Side-chain edits in a minibinder against thiosulfate sulfurtransferase like domain containing 1

The target is thiosulfate sulfurtransferase like domain containing 1, a rhodanese-like protein from Boreoeutheria. The site is a surface of short helices and connecting loops that mixes hydrophobic, polar and charged side chains.

Target sequence: MAGGSRAPSPAPTVSLPELRSLLASGQARLIDVRSREEVAAGTIPGALNIPVSELESALQMEPAAFQALYSAEKPKREDENLIFFCQVGKRGSQATQLARGLGYTGARNYAGAYREWLEKDG

Starting binder, 63 residues: MLTRAERRRRLLRQRRITKKGMRILKKEMGKLAKTPKSKKQYKRLWRRFKEKLRNIERKLRAL

Backbone model:
């Protein structure tokens, strides 16, 4: 790193133990940003699928249109436990930074992703 | 287990909600889709809505 300049911080993350705790208490809002084809083969229980390719538009929709399309309440910008994940972590990090740029400052990436979930819970 | 009548009522509600969502998106497109990028994004969402509506109507016909 140059002494007077810093790279942007990586997207904030959540660990598997914390994710398990949030899911058990009903506090996690979990978004699977993999393709619809990937999610058809399975996802983390309770996750809403919004492919990363449409996430920016989805988060900018009117809440009533979001509800109509996804059958779920649109996340509020102040939500503390909005958690994105993908297959191995890259798209989840991208999604988290995108959401934070739109004002979702509580957004975090489950960096272990679906791969870790399958290895340890699946 | 849902009865046939209960399944129909749920599908009709889903259809009404979906159509309302489509009207809202169309209004947003007319106001906000000013760049090629935003037009493409709204067109993708419109396509998604149409697919959802087609699936609901298919299920209604199958009852």
């Amino acid at each position: 790193m140059a002494g007077g300049s810093r790279a942007p911080s990586p997207a904030p993350t959540v660990s598997l133990p914390e994710l398990r705790s949030l899911l058990a208490s009903g506090q996690a809002r979990l978004i699977d940003v993999r393709s619809r084809e990937e999610v058809a083969a399975g996802t983390i229980p309770g996750a809403l699928n919004i492919p990363v390719s449409e996430l920016e538009s989805a988060l900018q929709m009117e809440p009533a249109a979001f509800q109509a399309l996804y059958s779920a309440e649109k996340p509020k910008r102040e939500d503390e436990n909005l958690i994105f994940f993908c297959q191995v972590g890259k798209r989840g990090s991208q999604a988290t930074q995108l959401a934070r740029g739109l004002g979702y400052t509580g957004a975090r990436n489950y960096a272990g992703a679906y791969r870790e979930w399958l290895e340890k819970d699946g | 287990m849902l009865t046939r009548a209960e399944r129909r009522r749920r599908l009709l509600r889903q259809r009404r909600i979906t159509k309302k969502g489509m009207r809202i998106l169309k209004k947003e497109m007319g106001k906000l889709a000013k760049t090629p990028k935003s037009k493409k994004q709204y067109k993708r969402l419109w396509r998604r809505f149409k697919e959802k509506l087609r699936n609901i109507e298919r299920k209604l016909r199958a009852l």

All structures are computed, and every statement about binding is a prediction drawn from a modelled interface, not a measurement. Each variant is made from the template, the best design so far, and compared with it. Edits always refer to the binder, which meets the target with two helices.

The first variant is E28Q/L32M/R44A/F49L. Binder E28 hydrogen bonds to the backbone of target E62, close to its like charge, and L32 has no steady contact. R44 pairs with target E54 but lies near R36, while F49 packs against target M61, A68 and L69. The variant is expected to be a stronger binder and becomes the template. Q28 bonds to the backbone of target Q60 and E62 and meets M61, L49 retains A68 and L69, and M32 and A44 make no steady contact. Removing like-charge pairings may help, though no edit is isolated.

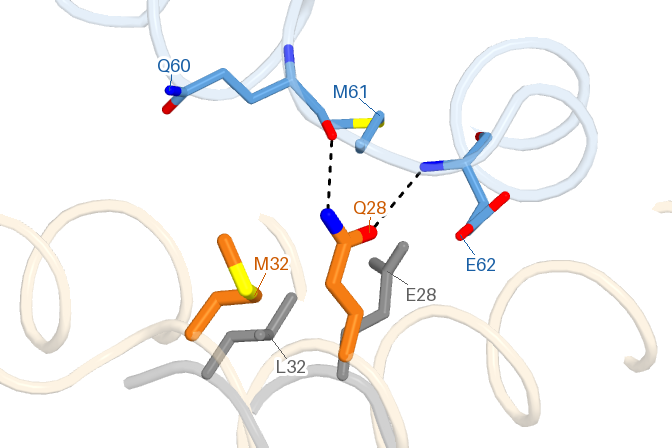
E28Q and L32M near target Q60, M61 and E62, with old side chains gray, new ones orange and target residues blue. Throughout, dashed lines are the polar contacts of just the one model drawn; some don't hold up in repeat predictions, and the text doesn't count them.

G21E/L25V/L45N/R48Y alters both helices. G21 grazes target A64, A65 and A68, L25 rests on M61 and A65, L45 on E54 and L69, and R48 on R36 and L69. A large loss is predicted, and no reliable pose emerges. Glutamate may crowd the space over the target alanines, and asparagine gives up hydrophobic surface.

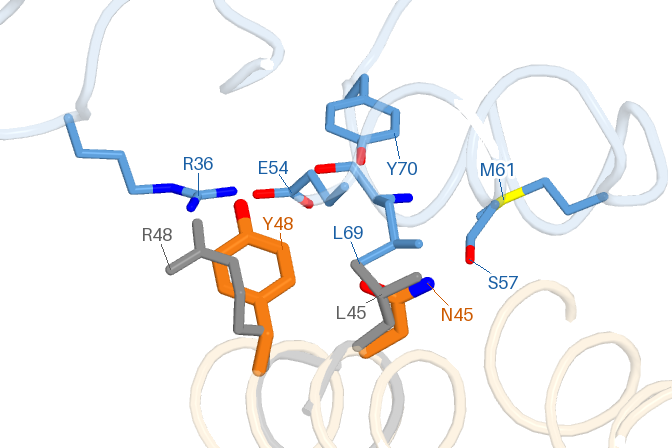
R48Y and L45N, laid onto the template pose, with target R36, E54 and L69.

I17T changes a first-helix residue lying against target Q67 and A68. This variant is expected to be a weaker binder. Threonine hardly reaches either residue, and its hydroxyl probably suits this spot less well than a hydrocarbon group.

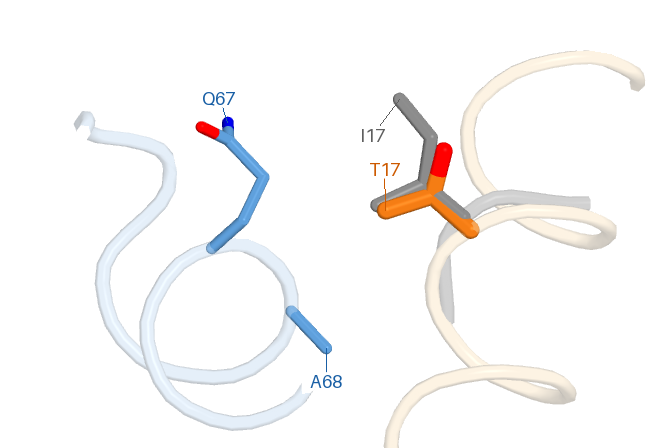
I17T beside target Q67 and A68.

M29R replaces a first-helix residue with no steady target contact. The result is a predicted gain, and the edit joins the template. R29 also stays clear of the target, but binder M32 now packs on target S57 and M61 and Q28 on E62, while L25 leaves A65. The effect seems indirect, and the contacts do not reveal its cause.

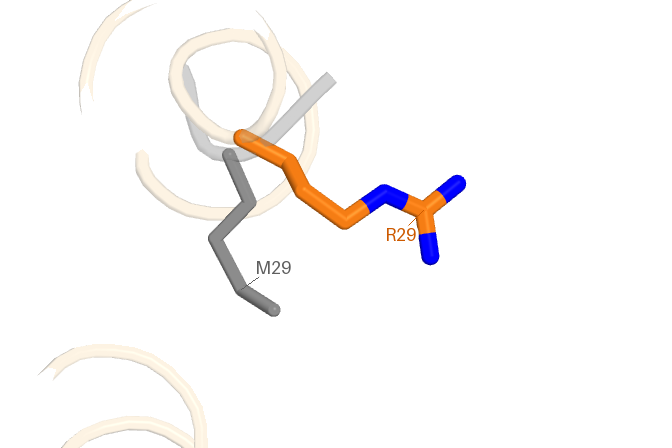
M29R, with no target residue close enough to draw.

In G21D/L45M/L49I/K52H, the original G21 skims the target alanines, L45 covers target E54, S57 and L69, and L49 covers A68 and L69. K52 hydrogen bonds to target S71 and the A68 backbone. The variant is expected to be a much weaker binder. It has no dependable pose, but an acid again occupies position 21, and histidine may be too short for the lysine's bonds.

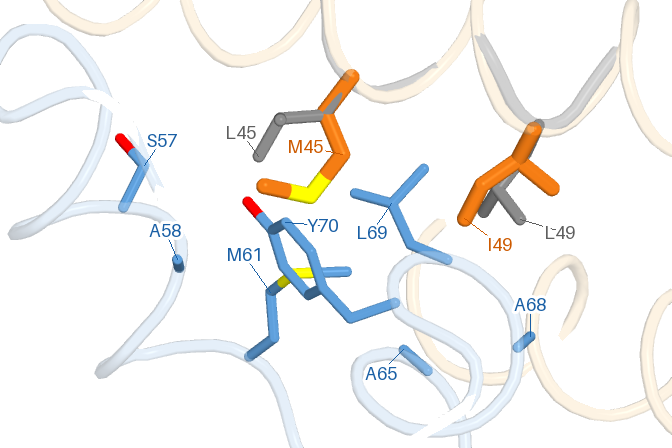
L45M and L49I, laid onto the template pose, with target M61, A68 and L69.

I17Q/K20E/R48E/K52I replaces I17, on target A68, and K20, which brushes A64. It also replaces R48, salt-bridged to target E54, and K52, bonded to A68 and S71. The predicted loss is large, with the pose left uncertain. Glutamate at 48 could repel target E54, and an isoleucine side chain cannot hydrogen bond.

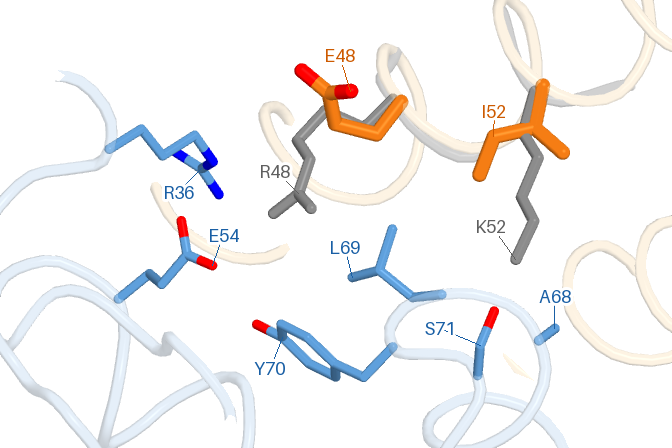
R48E and K52I, laid onto the template pose, with target R36, E54, A68 and S71.

Q28S/R29M/M32L/L49F revisits earlier edits. Q28 bonds to the backbone of target Q60 and E62, R29 has no partner, M32 lies on S57 and M61, and L49 on A68 and L69. A much weaker binder is expected. F49 regains target M61, but S28 scarcely meets E62, and neither M29 nor L32 makes steady contact. Positions 28 and 32 probably need their reach.

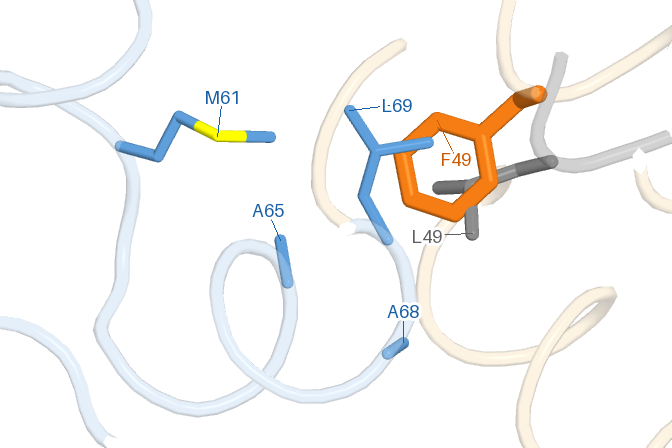
L49F among target M61, A65, A68 and L69.

I17V shortens the side chain resting on target A68. Predicted binding is essentially unchanged, and the template keeps I17. Valine still packs on A68. It is about the size of threonine, which suggests that polarity caused the earlier predicted loss.

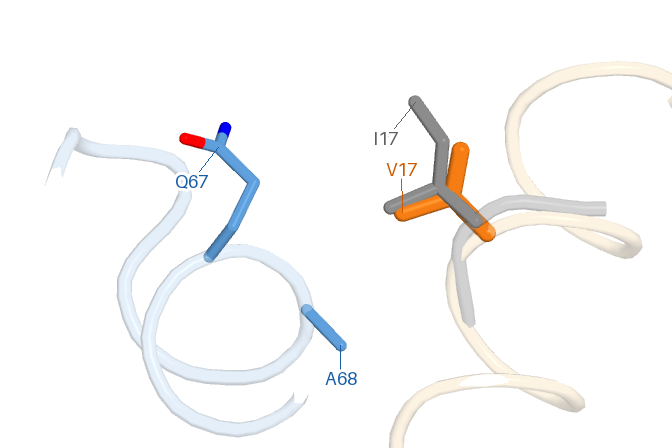
I17V beside target Q67 and A68.

I17W/L25F/Q41H/L45F introduces aromatic rings. I17 touches target A68, L25 touches M61, Q41 bonds to S53 and S57, and L45 covers E54, S57 and L69. Neither gain nor loss is predicted, so the template stands. F25 adds target A65, F45 adds A58 and M61, and H41 preserves the bonds. However, W17 only brushes A68, and binder M32 and R48 lose some packing, so the effects may cancel.

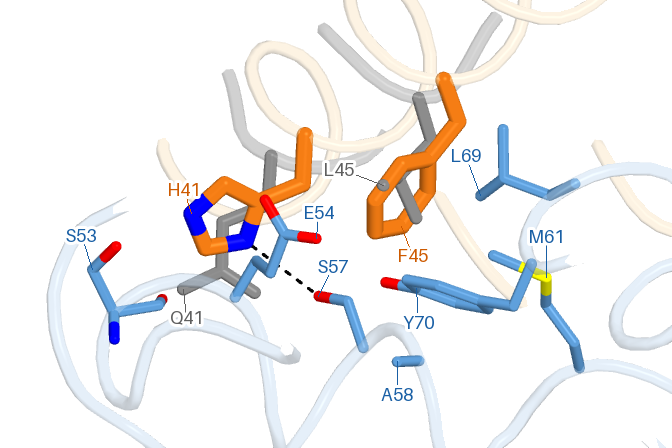
L45F and Q41H with target S53, E54, S57, M61 and L69.

I17L/Q28M/R48M/K52R changes I17, on target A68, along with the polar links from Q28 to target Q60 and E62, R48 to E54, and K52 to A68 and S71. This brings a large predicted loss and no trustworthy pose. The methionines presumably cannot replace the hydrogen bonds and salt bridge.

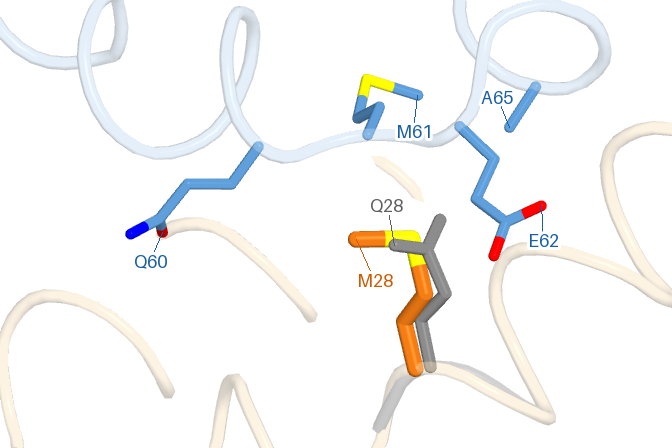
Q28M, laid onto the template pose, with target Q60, M61 and E62.

In L25P/Q41H/L45R/R48K, the outgoing L25 contacts target M61, Q41 contacts S53 and S57, L45 contacts E54, S57 and L69, and R48 pairs with E54. The variant is expected to be a far weaker binder, and its placement is unresolved. Proline may disrupt the first helix, while R45 would bring charge to a partly hydrophobic patch.

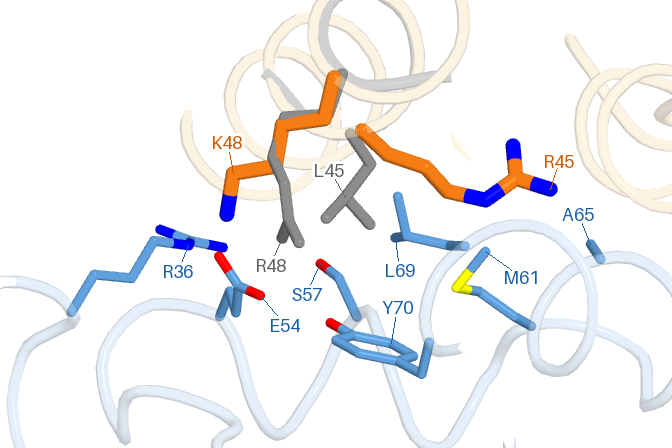
L45R and R48K, laid onto the template pose, with target R36, E54, M61 and L69.

I24E/M32R/L45F/R48G replaces I24, on target E62, and M32, on S57 and M61, together with L45, on E54, S57 and L69, and the salt-bridging R48. A loss is predicted. F45 again reaches target M61, but R32 shifts to Q60, E24 hardly touches E62 or A64, and G48 has no steady contact. The lost salt bridge and an acid near target E62 are plausible costs.

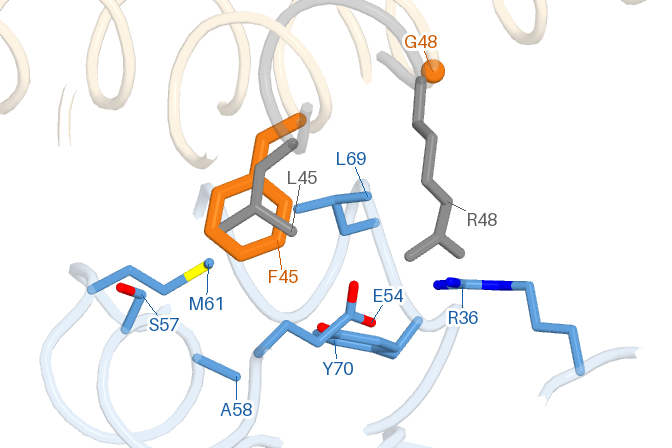
L45F and R48G with target R36, E54, M61 and L69.

I24M/L25I/Q28D/M32F is confined to the first helix, where I24 meets target E62, L25 meets M61, Q28 bonds to Q60 and E62, and M32 spans S57 and M61. It is expected to be a much weaker binder. M24 keeps target E62, I25 moves to A65, and F32 merely grazes Q60. D28 loses the Q60 bond and restores a negative charge beside E62, which is probably unfavorable.

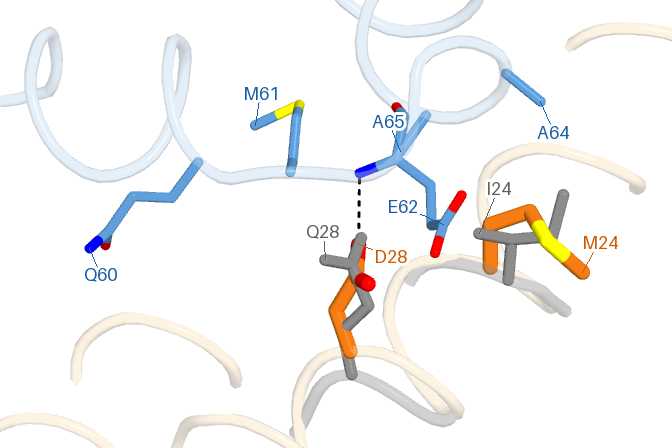
Q28D and I24M with target Q60, M61 and E62.

In Q14E/T18M/L25F/L45F, the original Q14 has no steady contact, T18 skims target A68, L25 lies on M61, and L45 on E54, S57 and L69. A stronger binder is expected, and all four edits enter the template. M18 takes over target A68 from binder I17, F25 spans M61 and A65, and F45 adds M61, while E14 has no steady partner. Fuller hydrophobic coverage is a likely reason, although the same phenylalanines gave no net predicted gain alongside I17W/Q41H.

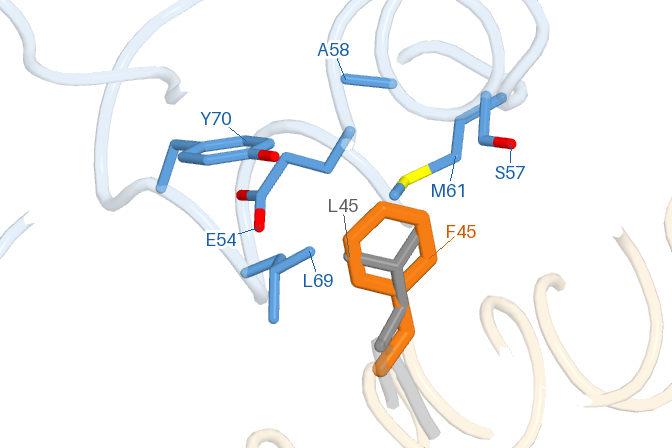
L45F with target E54, S57, M61 and L69.

K20Q/G21L/F25W/Q28H edits K20, now on target A64, G21, close to the alanines, F25, on M61 and A65, and Q28, bonded to the E62 backbone. The predicted loss is large, and no convincing pose is found. Leucine is uncharged, so bulk at 21 may be a problem in itself, though the other edits could also be responsible.

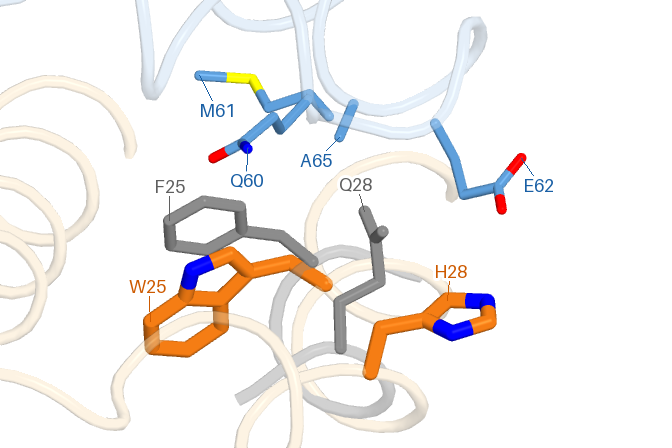
Q28H and F25W, laid onto the template pose, with target M61, E62 and A65.

K31N/Q41Y/F45Y/K52M replaces K31, which has no steady contact, Q41, now on target E54, F45, on E54, S57, M61 and L69, and K52, bonded to A68, L69 and S71. A far weaker binder is expected. The pose changes, with Y41 on target R20, Y45 on target L23, P45 and W117, and M52 on target G46. Losing the lysine's bonds may help dislodge the binder.

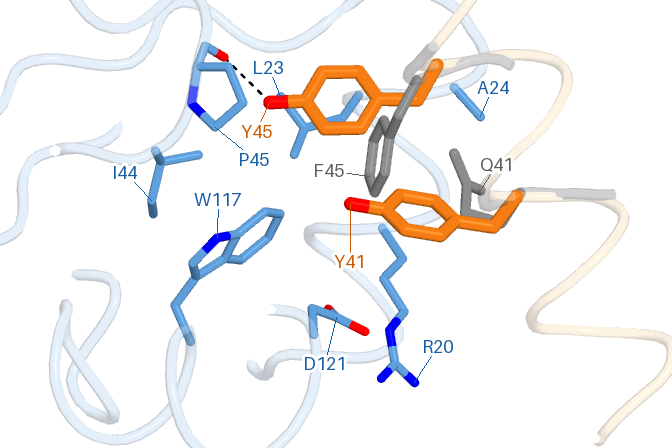
F45Y and Q41Y near target R20, L23, P45 and W117, with the old binder laid onto the new pose.

F45W enlarges the second-helix ring covering target E54, S57, M61 and L69. The outcome is a predicted loss. W45 keeps these partners and hydrogen bonds to E54, but binder F25 and Q28 leave target M61, and M32 leaves S57. The larger ring appears to displace the first helix's packing.

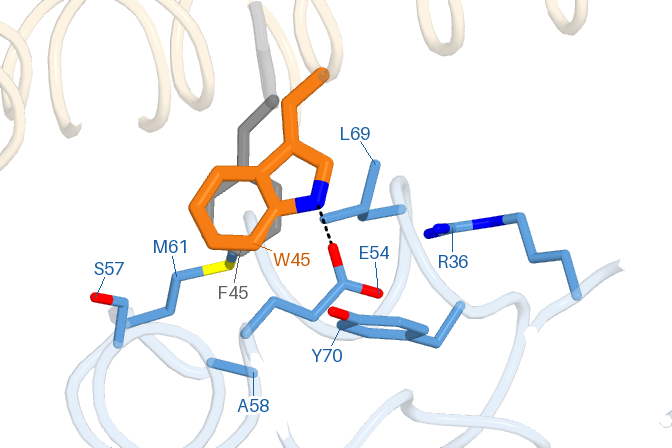
F45W with target E54, S57, M61 and L69.

M18F/K31R/F45Y/R48E changes M18, on target A68, the unpartnered K31, F45, on the patch around M61, and R48, paired with E54. The variant is expected to be a much weaker binder. F18 keeps target A68, R31 and E48 form salt bridges with target E62 and R36, and Y45 bonds to Y70 and the E54 backbone. These additions apparently fail to offset the loss of the E54 bridge, binder F25's packing on M61 and K52's bond to A68.

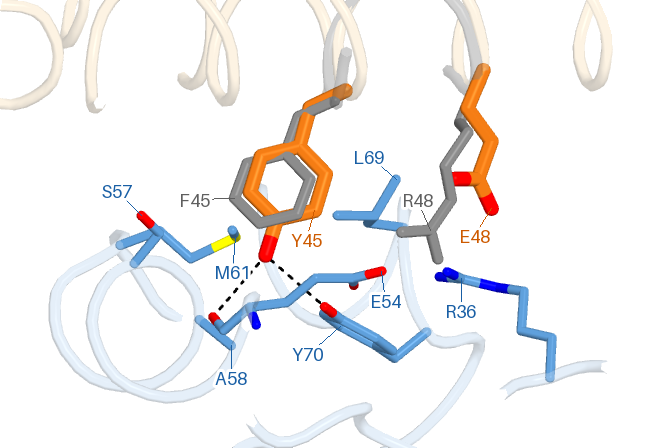
F45Y and R48E with target R36, E54, M61 and Y70.

In M18W/G21D/Q41T/F45Y, the outgoing M18 rests on target A68, G21 skims the alanines, Q41 touches E54, and F45 covers E54, S57, M61 and L69. A large loss is predicted, without a reliable pose. Aspartate at 21 and tyrosine at 45 both recur from earlier predicted losses, and either could contribute.

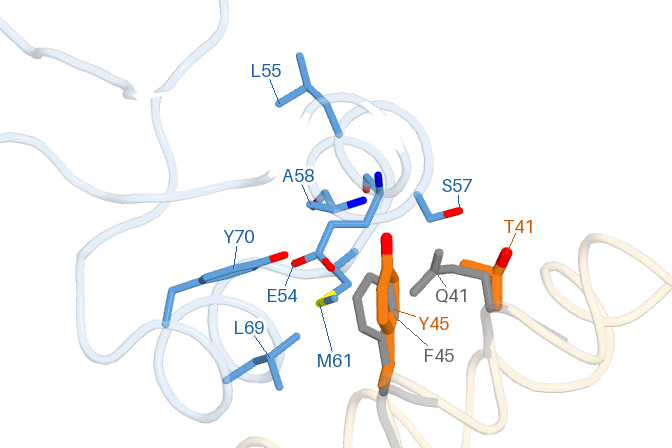
F45Y and Q41T, laid onto the template pose, with target E54, S57, M61 and L69.

The best design overall carries Q14E/T18M/L25F/E28Q/M29R/L32M/R44A/L45F/F49L. It is expected to be a much stronger binder than the starting design, and its interface is modelled with confidence.

Final sequence: MLTRAERRRRLLRERRIMKKGMRIFKKQRGKMAKTPKSKKQYKAFWRRLKEKLRNIERKLRAL

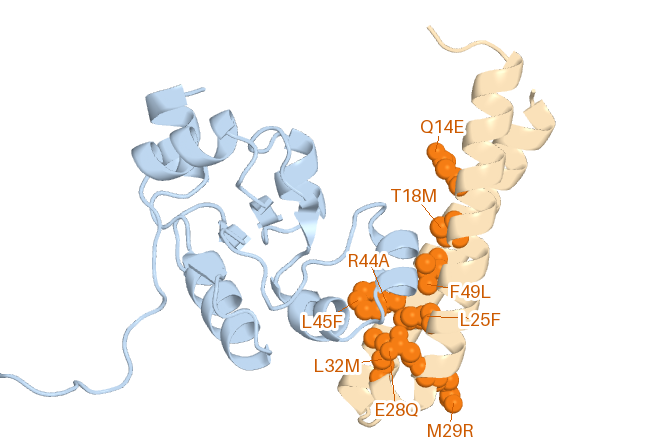
The final complex, with the target pale blue, the binder pale orange and side chains that differ from the start as orange spheres.

The predictions favor hydrophobic coverage of target M61, A65, A68 and L69, supplied by binder M18, F25, M32, F45 and L49. Position 45 suits phenylalanine over tryptophan, and every variant with tyrosine there gives a large predicted loss. Around this core, the predictions favor neutral Q28 bonding to the backbone of target E62, R48 pairing with target E54, and K52 bonding to target S71 and the backbone of A68 and L69. Binder R29 helps without touching the target.

The predictions disfavor acids near target E62, threonine at binder position 17, and replacement of binder G21, R48 or K52. Apart from I17T, these warnings rest on combined edits, so individual contributions remain uncertain. New hydrogen bonds or salt bridges bring no predicted gain in the variants that sacrifice packing on target M61 to make them.